Side-chain edits to a minibinder against a DUF4268 protein

The site on this DUF4268 domain-containing protein from Bacteroidota poses a problem of mixed chemistry. Aromatic and aliphatic side chains lie among charged groups and loops whose backbone offers hydrogen bonds. A binder has to cover the greasy parts while supplying partners for any polar groups it shuts away from water.

The target sequence is: MNFRSYLKEFENAAGRLDRNLLAQKEMETETGVWLESVVLRMHKKHWANKPLTQPQGDAAIFFSVWLNDKGVQGNKLFYNLHALKLRQLKAYTLTSREFAAAFREQFKSETDHWPNVSTNFGPLTLMEGWMLFDPADIAESVYKLANQFLEIDSLIDGLLKKYKKTSSIL

The starting design, an 80-residue minibinder, is: NVSVSELRYYLTILENTNADYLEESLEDFKRRFGDKVRELDIKVKRRGNYLYVYIRIITKDGKEVRSKFRVDLSDLLDLN

Here is the predicted structure of the unmutated complex.
Amino acid sequence: MNFRSYLKEFENAAGRLDRNLLAQKEMETETGVWLESVVLRMHKKHWANKPLTQPQGDAAIFFSVWLNDKGVQGNKLFYNLHALKLRQLKAYTLTSREFAAAFREQFKSETDHWPNVSTNFGPLTLMEGWMLFDPADIAESVYKLANQFLEIDSLIDGLLKKYKKTSSIL
Amino acid sequence: NVSVSELRYYLTILENTNADYLEESLEDFKRRFGDKVRELDIKVKRRGNYLYVYIRIITKDGKEVRSKFRVDLSDLLDLN
């Protein structure tokens, strides 16, 4: 696939997102090429496992939209939401298993809005799916998936709040 | 037919599992890829406070993909 051309489409999609809304939600976006795929990732700083002492810190919870050669051949964008190593989020007392179960219970009401989504995975992949895209406007499809995620980020934060440690437990 | 890059992606995700849900994570990986590859061999060995996981995959077109990682058994004790 032509990675440079598709990466520009993903960058265009990310650039269409409402900057004030992203800032209000403290949502960060990143585009790039990884493992022969063009990727848009979305996460918040407090979804990261480590303090920001690492320049490229790894998010524990993140949403991705991605396109590879199979996706180009089939006109499919893929998307997923991961929850990795949640035990390492020091502000909380939770595991990926606990979070996945709680997320999926609340996500039941959202499944009709997500194209071809499944939650039938282990605890590391909260949900995953795909969307047909119009080859003439890939950026619009990527933008739609990114905006769809911005409608449910508060679901994730609501669940995290339930597991937040307090100083009275010390 | 699953590509090496796709396998590497989901192996990277799997390598972020924890001791208390390792079995579920391995079963999920087998369900996703078990019938899409020629061979899928998983070995788990305990050494001290760790479980070492070794994965060897042969794709249907004969390419080999490997992963090795460990999980810390002391994480089970932190659930108290």

All structures and effects described here come from computation, and none from experiment. Each candidate is made by editing the running best and is compared with it.

In the starting model, the binder's first helix lies against target Trp34, Leu35, His82 and Leu84. A loop passes target Lys85 and Arg87, and the second helix runs from target Arg97 along the loop spanning Phe121 to Leu124. The third helix also reaches target Arg87.

1. Asp28Tyr is predicted to destabilize the complex severely. In the binder's second helix, Asp28 rests against target Phe121 and Gly122 and hydrogen-bonds to the glycine's backbone. The tyrosine variant cannot be placed on the target with confidence, so its contacts are unknown. A plausible reading is that a large ring does not fit so close to the target's main chain. The starting design remains the running best.

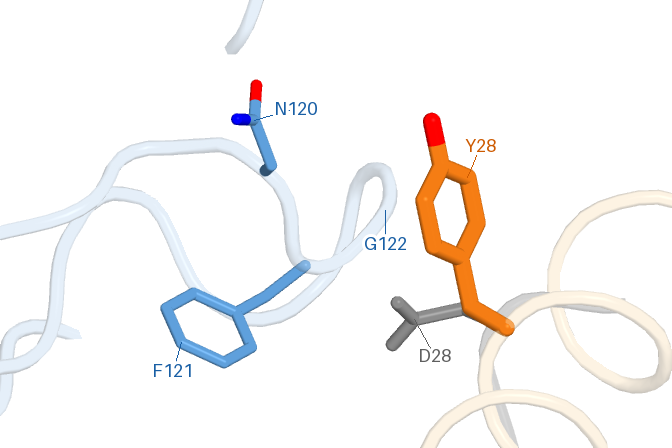
Asp28Tyr beside target Asn120, Phe121 and Gly122, with the old side chain in gray, the new one in orange and target residues in blue. These views use one predicted model apiece and draw its polar contacts as dashes; only those that persist from model to model count as bonds in the text.

2. Asn18Asp is predicted to boost binding. Asn18, in the loop between the binder's first two helices, packs against target Arg87, whereas the aspartate only grazes the target stretch from Lys85 to Gln88. Nearby, binder Asn16 gains a main-chain hydrogen bond with the backbone of target Lys85. A negative charge may suit this basic stretch, although Asp18 forms no salt bridge. The edit is carried forward.

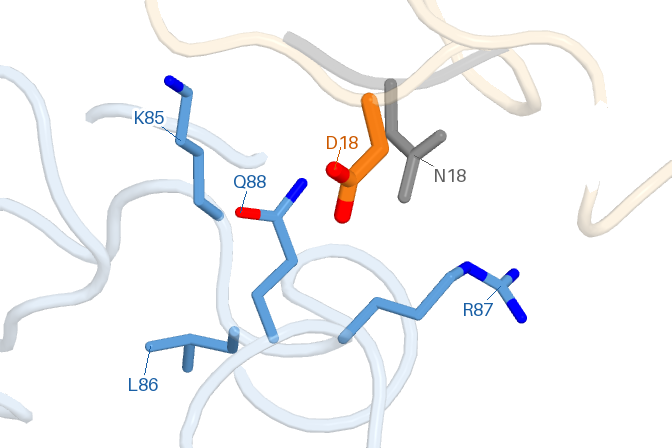
Asn18Asp near target Lys85, Leu86, Arg87 and Gln88.

3. With Tyr21Asp, predicted binding is stronger. The tyrosine, in the second helix, hydrogen-bonds to target Ser96 and spreads over Ser96, Arg97, Pro123 and Leu124. Aspartate keeps the contact with target Pro123 and hydrogen-bonds to the backbone of Arg97. Binder Asp20 also comes to rest on target Thr95, while binder Ser5 loses its hydrogen bond to target Glu36. A carboxylate accepting a backbone hydrogen bond near an arginine seems to be worth more here than broad aromatic coverage. This candidate becomes the running best.

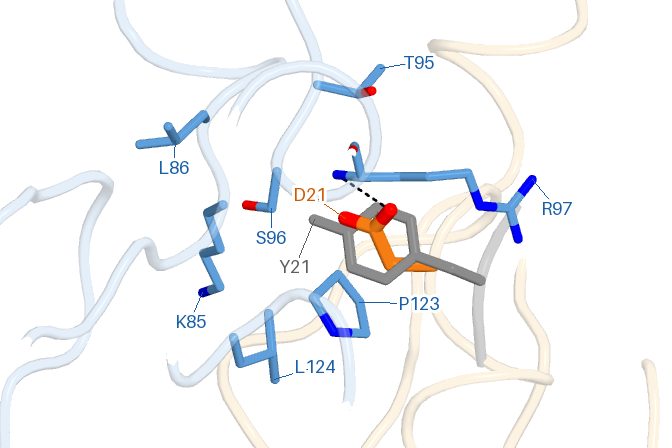
Tyr21Asp among target residues including Ser96, Arg97, Pro123 and Leu124.

4. Thr12Ile + Asp28Ala + Arg70Lys is predicted to be tolerated, with no clear gain. Binder residue 12 packs on target Pro55 in either form, and binder residue 70, on a strand, has no lasting contact. Ala28 still touches target Phe121 but gives up Gly122 and its hydrogen bond. Among other shifts, binder Arg31 gains a hydrogen bond to the backbone of target Asn120. Gains and losses may cancel, but the result suggests that position 28 accepts a small side chain more readily than a large one. None of these edits is kept.

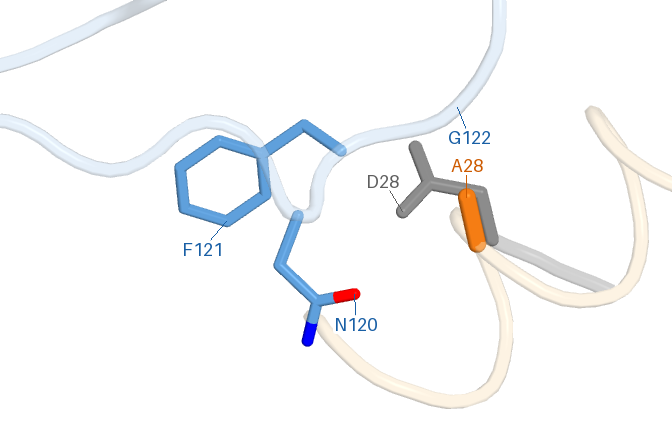
Asp28Ala beside target Asn120, Phe121 and Gly122.

5. Asn1Gly leaves predicted binding essentially unchanged. The binder's N-terminal residue hydrogen-bonds to target Lys70 through its backbone, and glycine does the same, so the side chain appears dispensable. The running best keeps Asn1.

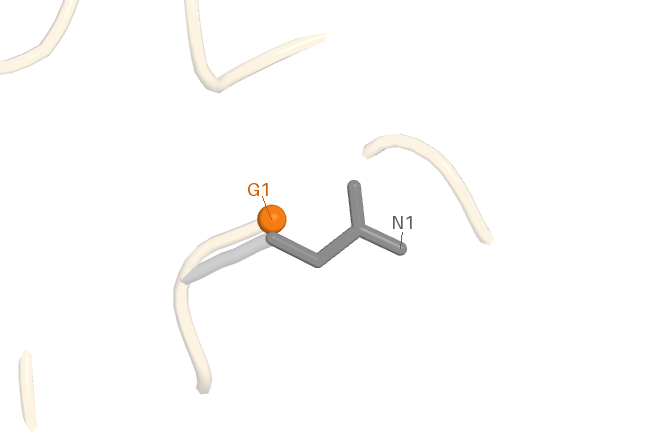
Asn1Gly, with no target residue close enough to be drawn.

6. Asp20Tyr is predicted to diminish binding. Asp20, early in the second helix, forms a salt bridge with target Arg87. Tyrosine packs against target Arg87, Thr95 and Arg97 and retains the main-chain hydrogen bond to Arg97, but it cannot pair charges. Binder Asp21 meanwhile exchanges its bond to the backbone of target Arg97 for a salt bridge with that residue. The extra packing probably fails to repay the lost pairing with target Arg87, and Asp20 stays.

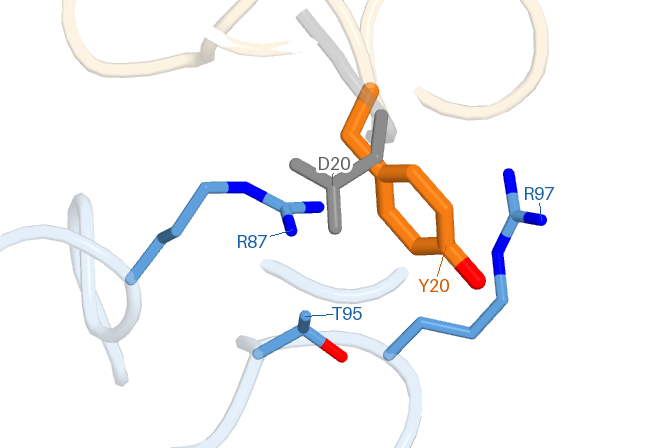
Asp20Tyr with target Arg87, Thr95 and Arg97.

7. Asn1Ile is predicted to be tolerated. Isoleucine makes no persistent contact with the target, and the backbone hydrogen bond to target Lys70 disappears at no evident cost. Together with the glycine result, this suggests that the terminal residue contributes little. The edit is not adopted.

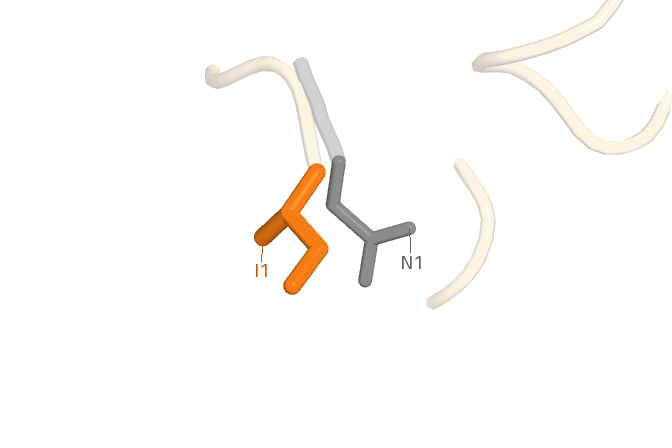
Asn1Ile, shown without target residues because none lies near enough.

8. Tyr9Ser + Arg32Val + Asp75Glu is predicted to be highly damaging. In the running best, Tyr9 of the first helix packs on target Trp34, Leu35 and His82 and hydrogen-bonds to Asn80 and His82. Binder Arg32 lies on target Phe121 and pairs with Glu128, while binder Asp75 touches target Arg87. No reliable arrangement of the complex emerges for the variant. Serine removes a large packing surface and valine removes a charge, so either could be responsible, but the edits cannot be judged separately. All are discarded.

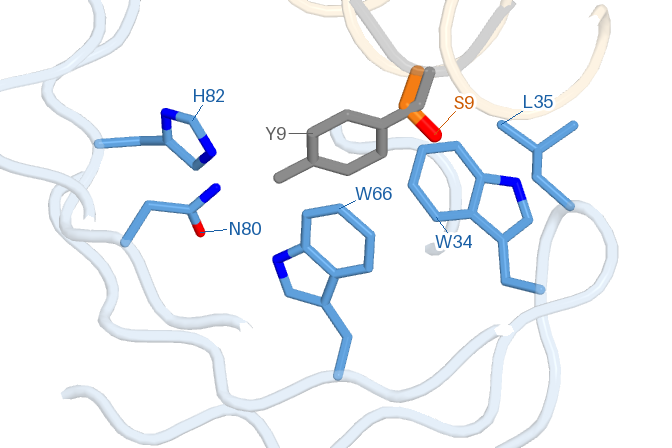
Tyr9Ser, with the variant laid onto the earlier design's pose, near target Trp34, Leu35, Trp66, Asn80 and His82.

9. With Ile13Trp, predicted binding is far weaker. Ile13, in the first helix, sits against target His82, Leu84 and Leu124. Tryptophan reaches further, to target Trp34 and Phe62, but leaves Leu124. Binder Tyr9 and Tyr10 pick up target Trp66, yet Tyr9 loses its hydrogen bonds and binder Asn16 loses its packing on target Leu84. The indole probably forces the helix out of its seat, showing how new contacts can accompany a poorer fit. Ile13 is retained.

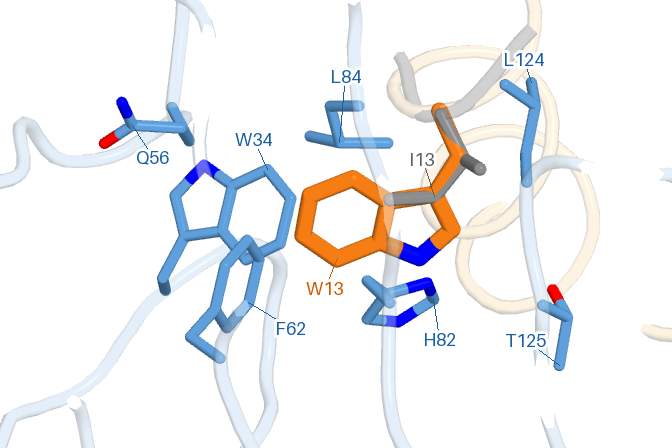
Ile13Trp among target residues including Trp34, Phe62, His82, Leu84 and Leu124.

10. Leu76Phe has no appreciable effect on predicted binding. Leu76, in the third helix, makes no steady contact with the target, and phenylalanine merely brushes target Arg87. The position seems too peripheral for a ring to matter, and the running best stands.

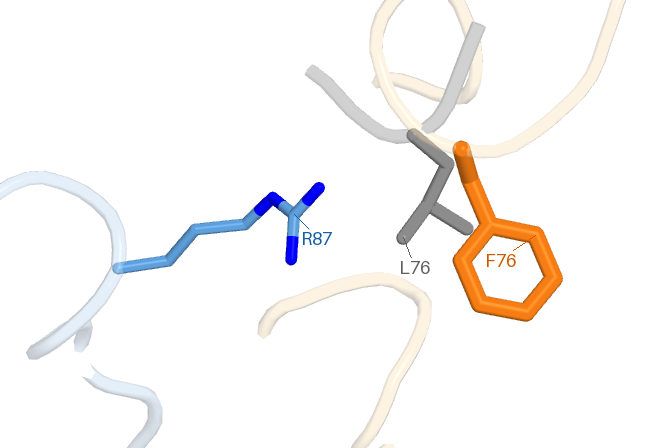
Leu76Phe near target Arg87.

11. Tyr10Arg is predicted to be tolerated, without improving the complex. Tyr10, in the first helix, packs against target Glu128 and hydrogen-bonds to it. Arginine forms a salt bridge there, but binder Arg32 loses its own bridge to the same glutamate. Elsewhere, binder Asp75 pairs with target Arg87 and binder Ile13 slips off target Leu84. The new arginine may simply take over a partner that was already satisfied. It is not carried forward.

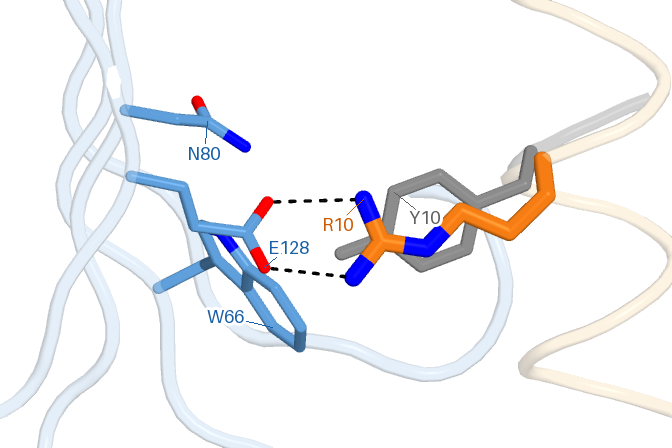
Tyr10Arg with target Trp66, Asn80 and Glu128.

12. Thr17Asp is predicted to destabilize the complex. Thr17, in the binder's connecting loop, lightly touches target Lys85 and Leu124. Aspartate packs against that leucine and forms no salt bridge with the lysine. Stripping water from a carboxylate beside a hydrophobic side chain is a likely cost, even though acid is favored at the very next position. Thr17 stays.

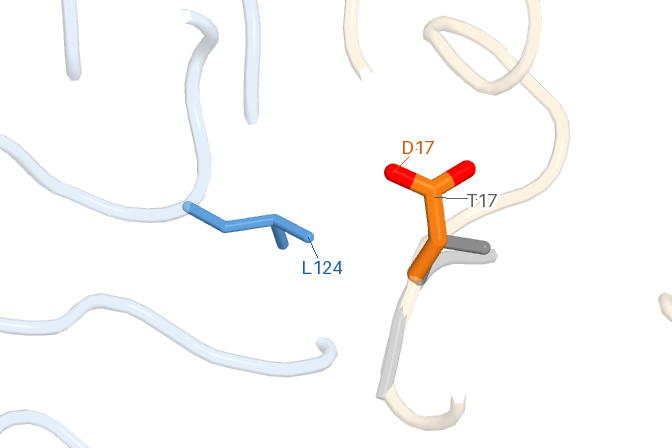
Thr17Asp beside target Leu124.

13. Tyr10Trp + Glu24Asp + Arg31Lys is predicted to be advantageous. Trp10 gives up the hydrogen bond to target Glu128 but packs on both Glu128 and His82. In the second helix, Asp24 preserves the glutamate's salt bridge with target Arg97 and its contact with Pro123. Binder Lys31 hydrogen-bonds to the side chain and backbone of target Asn120, where Arg31 had no steady partner. Binder Ser25 also meets target Leu124, and binder Ser5 regains its bond to target Glu36, while binder Tyr9 loses its bond to target Asn80. Broader packing and new hydrogen bonds could both help, but no single edit can be credited. All three enter the running best.

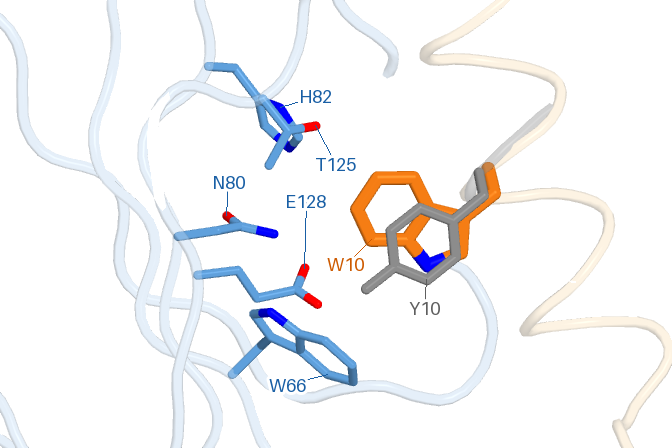
Tyr10Trp among target Trp66, Asn80, His82, Thr125 and Glu128.

14. With Asp75Tyr, predicted binding is about the same. Asp75, in the third helix, packs on target Arg87 and by now hydrogen-bonds to target Gln88. Tyrosine keeps the packing and drops the hydrogen bond, which suggests that this position needs neither that bond nor a charge. The running best is unchanged.

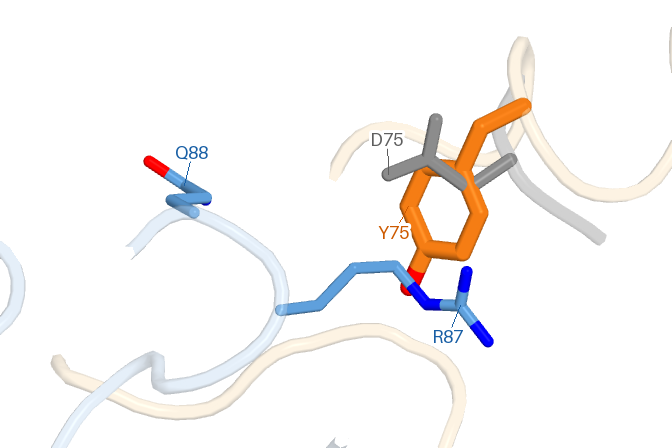
Asp75Tyr near target Arg87 and Gln88.

15. Ile13Tyr is predicted to diminish binding sharply. Tyrosine keeps target Leu84 and reaches Phe62, but abandons His82 and Leu124. Along the same helix, binder Ser5 and Arg8 lose their packing on target Glu36 and Leu35, respectively, and binder Tyr9 loses its hydrogen bond to target His82. The second helix gains some contacts, evidently without compensating. As with tryptophan, a large aromatic side chain seems to displace the first helix. Isoleucine stays.

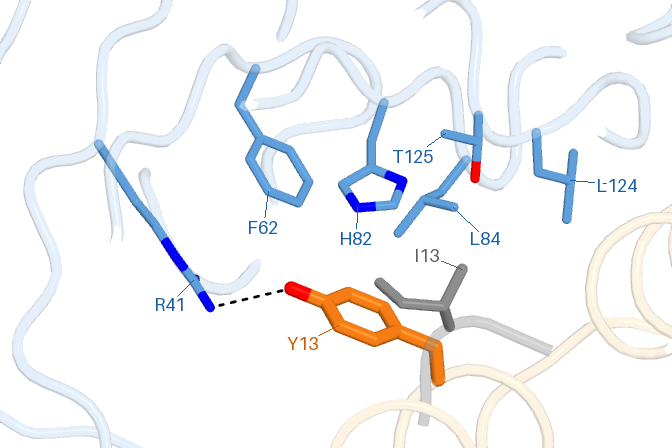
Ile13Tyr among target residues including Phe62, His82, Leu84 and Leu124.

16. Asp21Leu is predicted to be damaging. Leucine packs on target Ser96, Arg97 and Pro123, but its side chain cannot make the aspartate's hydrogen bond to the Arg97 backbone. The neighborhood rearranges, with binder Asp18 switching hydrogen-bond partners and binder Asp20 leaving target Thr95. As the comparison with tyrosine suggested, hydrophobic coverage seems a poor substitute for the carboxylate here. Asp21 is retained.

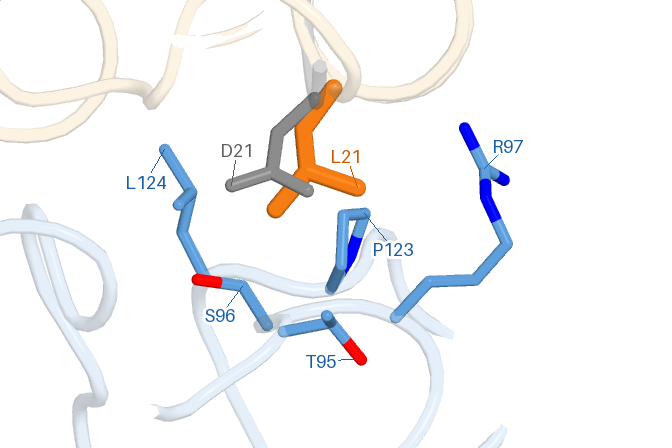
Asp21Leu with target Thr95, Ser96, Arg97, Pro123 and Leu124.

17. Tyr9Met is predicted to be tolerated. Methionine keeps the packing on target Trp34 and adds Trp66, while the hydrogen bond to target His82 goes, as does the bond from binder Asn1 to target Lys70. A long hydrophobic side chain can apparently stand in for the ring and its hydroxyl. With no clear gain, the running best keeps Tyr9.

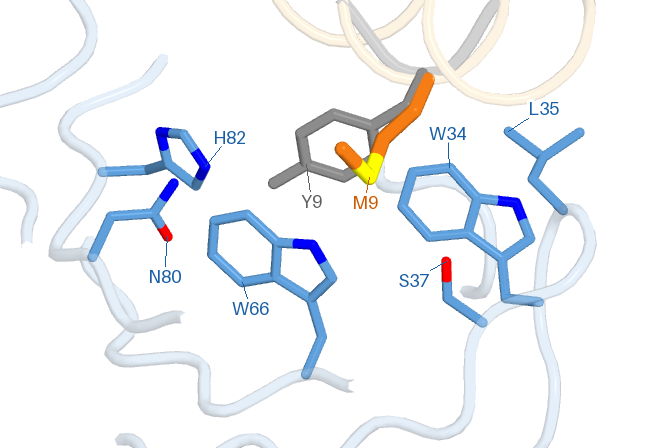
Tyr9Met among target residues including Trp34, Leu35, Trp66 and His82.

18. With Asp21Pro, predicted binding is weaker. Proline packs on target Ser96, Pro123 and Leu124 but lacks the hydrogen bond to the Arg97 backbone. Binder Asp20 takes up that bond, yet loses its salt bridge with target Arg87 and its contact with Thr95. Position 21 again appears to need its carboxylate, and proline's rigid backbone may also disturb its neighbor. The edit is dropped.

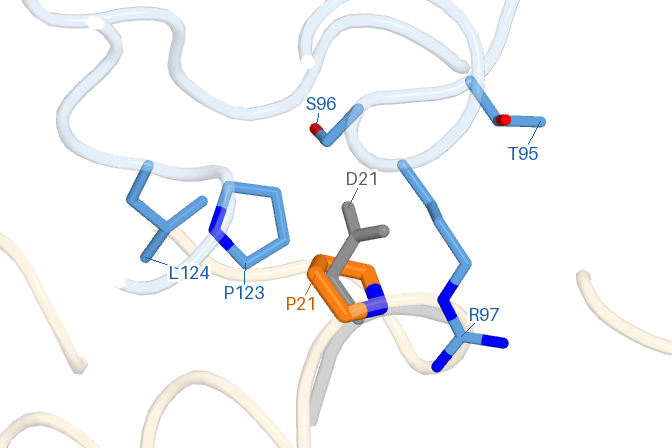
Asp21Pro with target Thr95, Ser96, Arg97, Pro123 and Leu124.

The best design overall is candidate 13, which carries Tyr10Trp + Asn18Asp + Tyr21Asp + Glu24Asp + Arg31Lys relative to the start. Its interface is modelled with confidence, and its predicted binding is far stronger than that of the starting design.

Its sequence is: NVSVSELRYWLTILENTDADDLEDSLEDFKKRFGDKVRELDIKVKRRGNYLYVYIRIITKDGKEVRSKFRVDLSDLLDLN

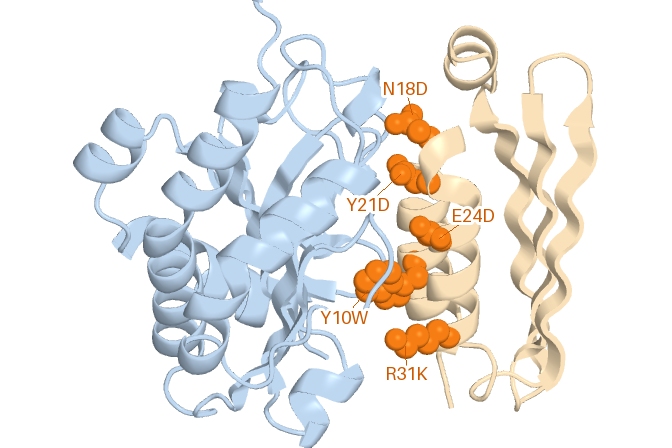
The whole final complex, with the target in pale blue, the binder in pale orange and the side chains that differ from the start as orange spheres.

On the binder's first helix, the predictions favor hydrophobic side chains of well-matched size. Position 13 is best as a compact aliphatic residue, isoleucine, against target His82, Leu84 and Leu124. Binder position 9 accepts tyrosine or methionine against target Trp34. Binder position 10 is permissive, with tryptophan over target His82 and Glu128 in the best design.

Facing target Lys85, Arg87 and Arg97, the predictions favor precisely placed acids. Binder Asp18 lies by the basic loop, Asp20 pairs with target Arg87, and Asp21 bonds to the backbone of target Arg97, while an acid at binder position 24 pairs with that arginine's side chain. Further along, they favor a small residue at binder position 28, against target Phe121. The best design also has binder Lys31 at target Asn120 and binder Arg32 at target Glu128, although neither is tested alone.

The changes to avoid are large aromatics at binder positions 13 and 28, loss of the carboxylate at 20 or 21, and an acid at 17 beside target Leu124. The edits tried at binder positions 1 and 76, like tyrosine at 75, make little predicted difference.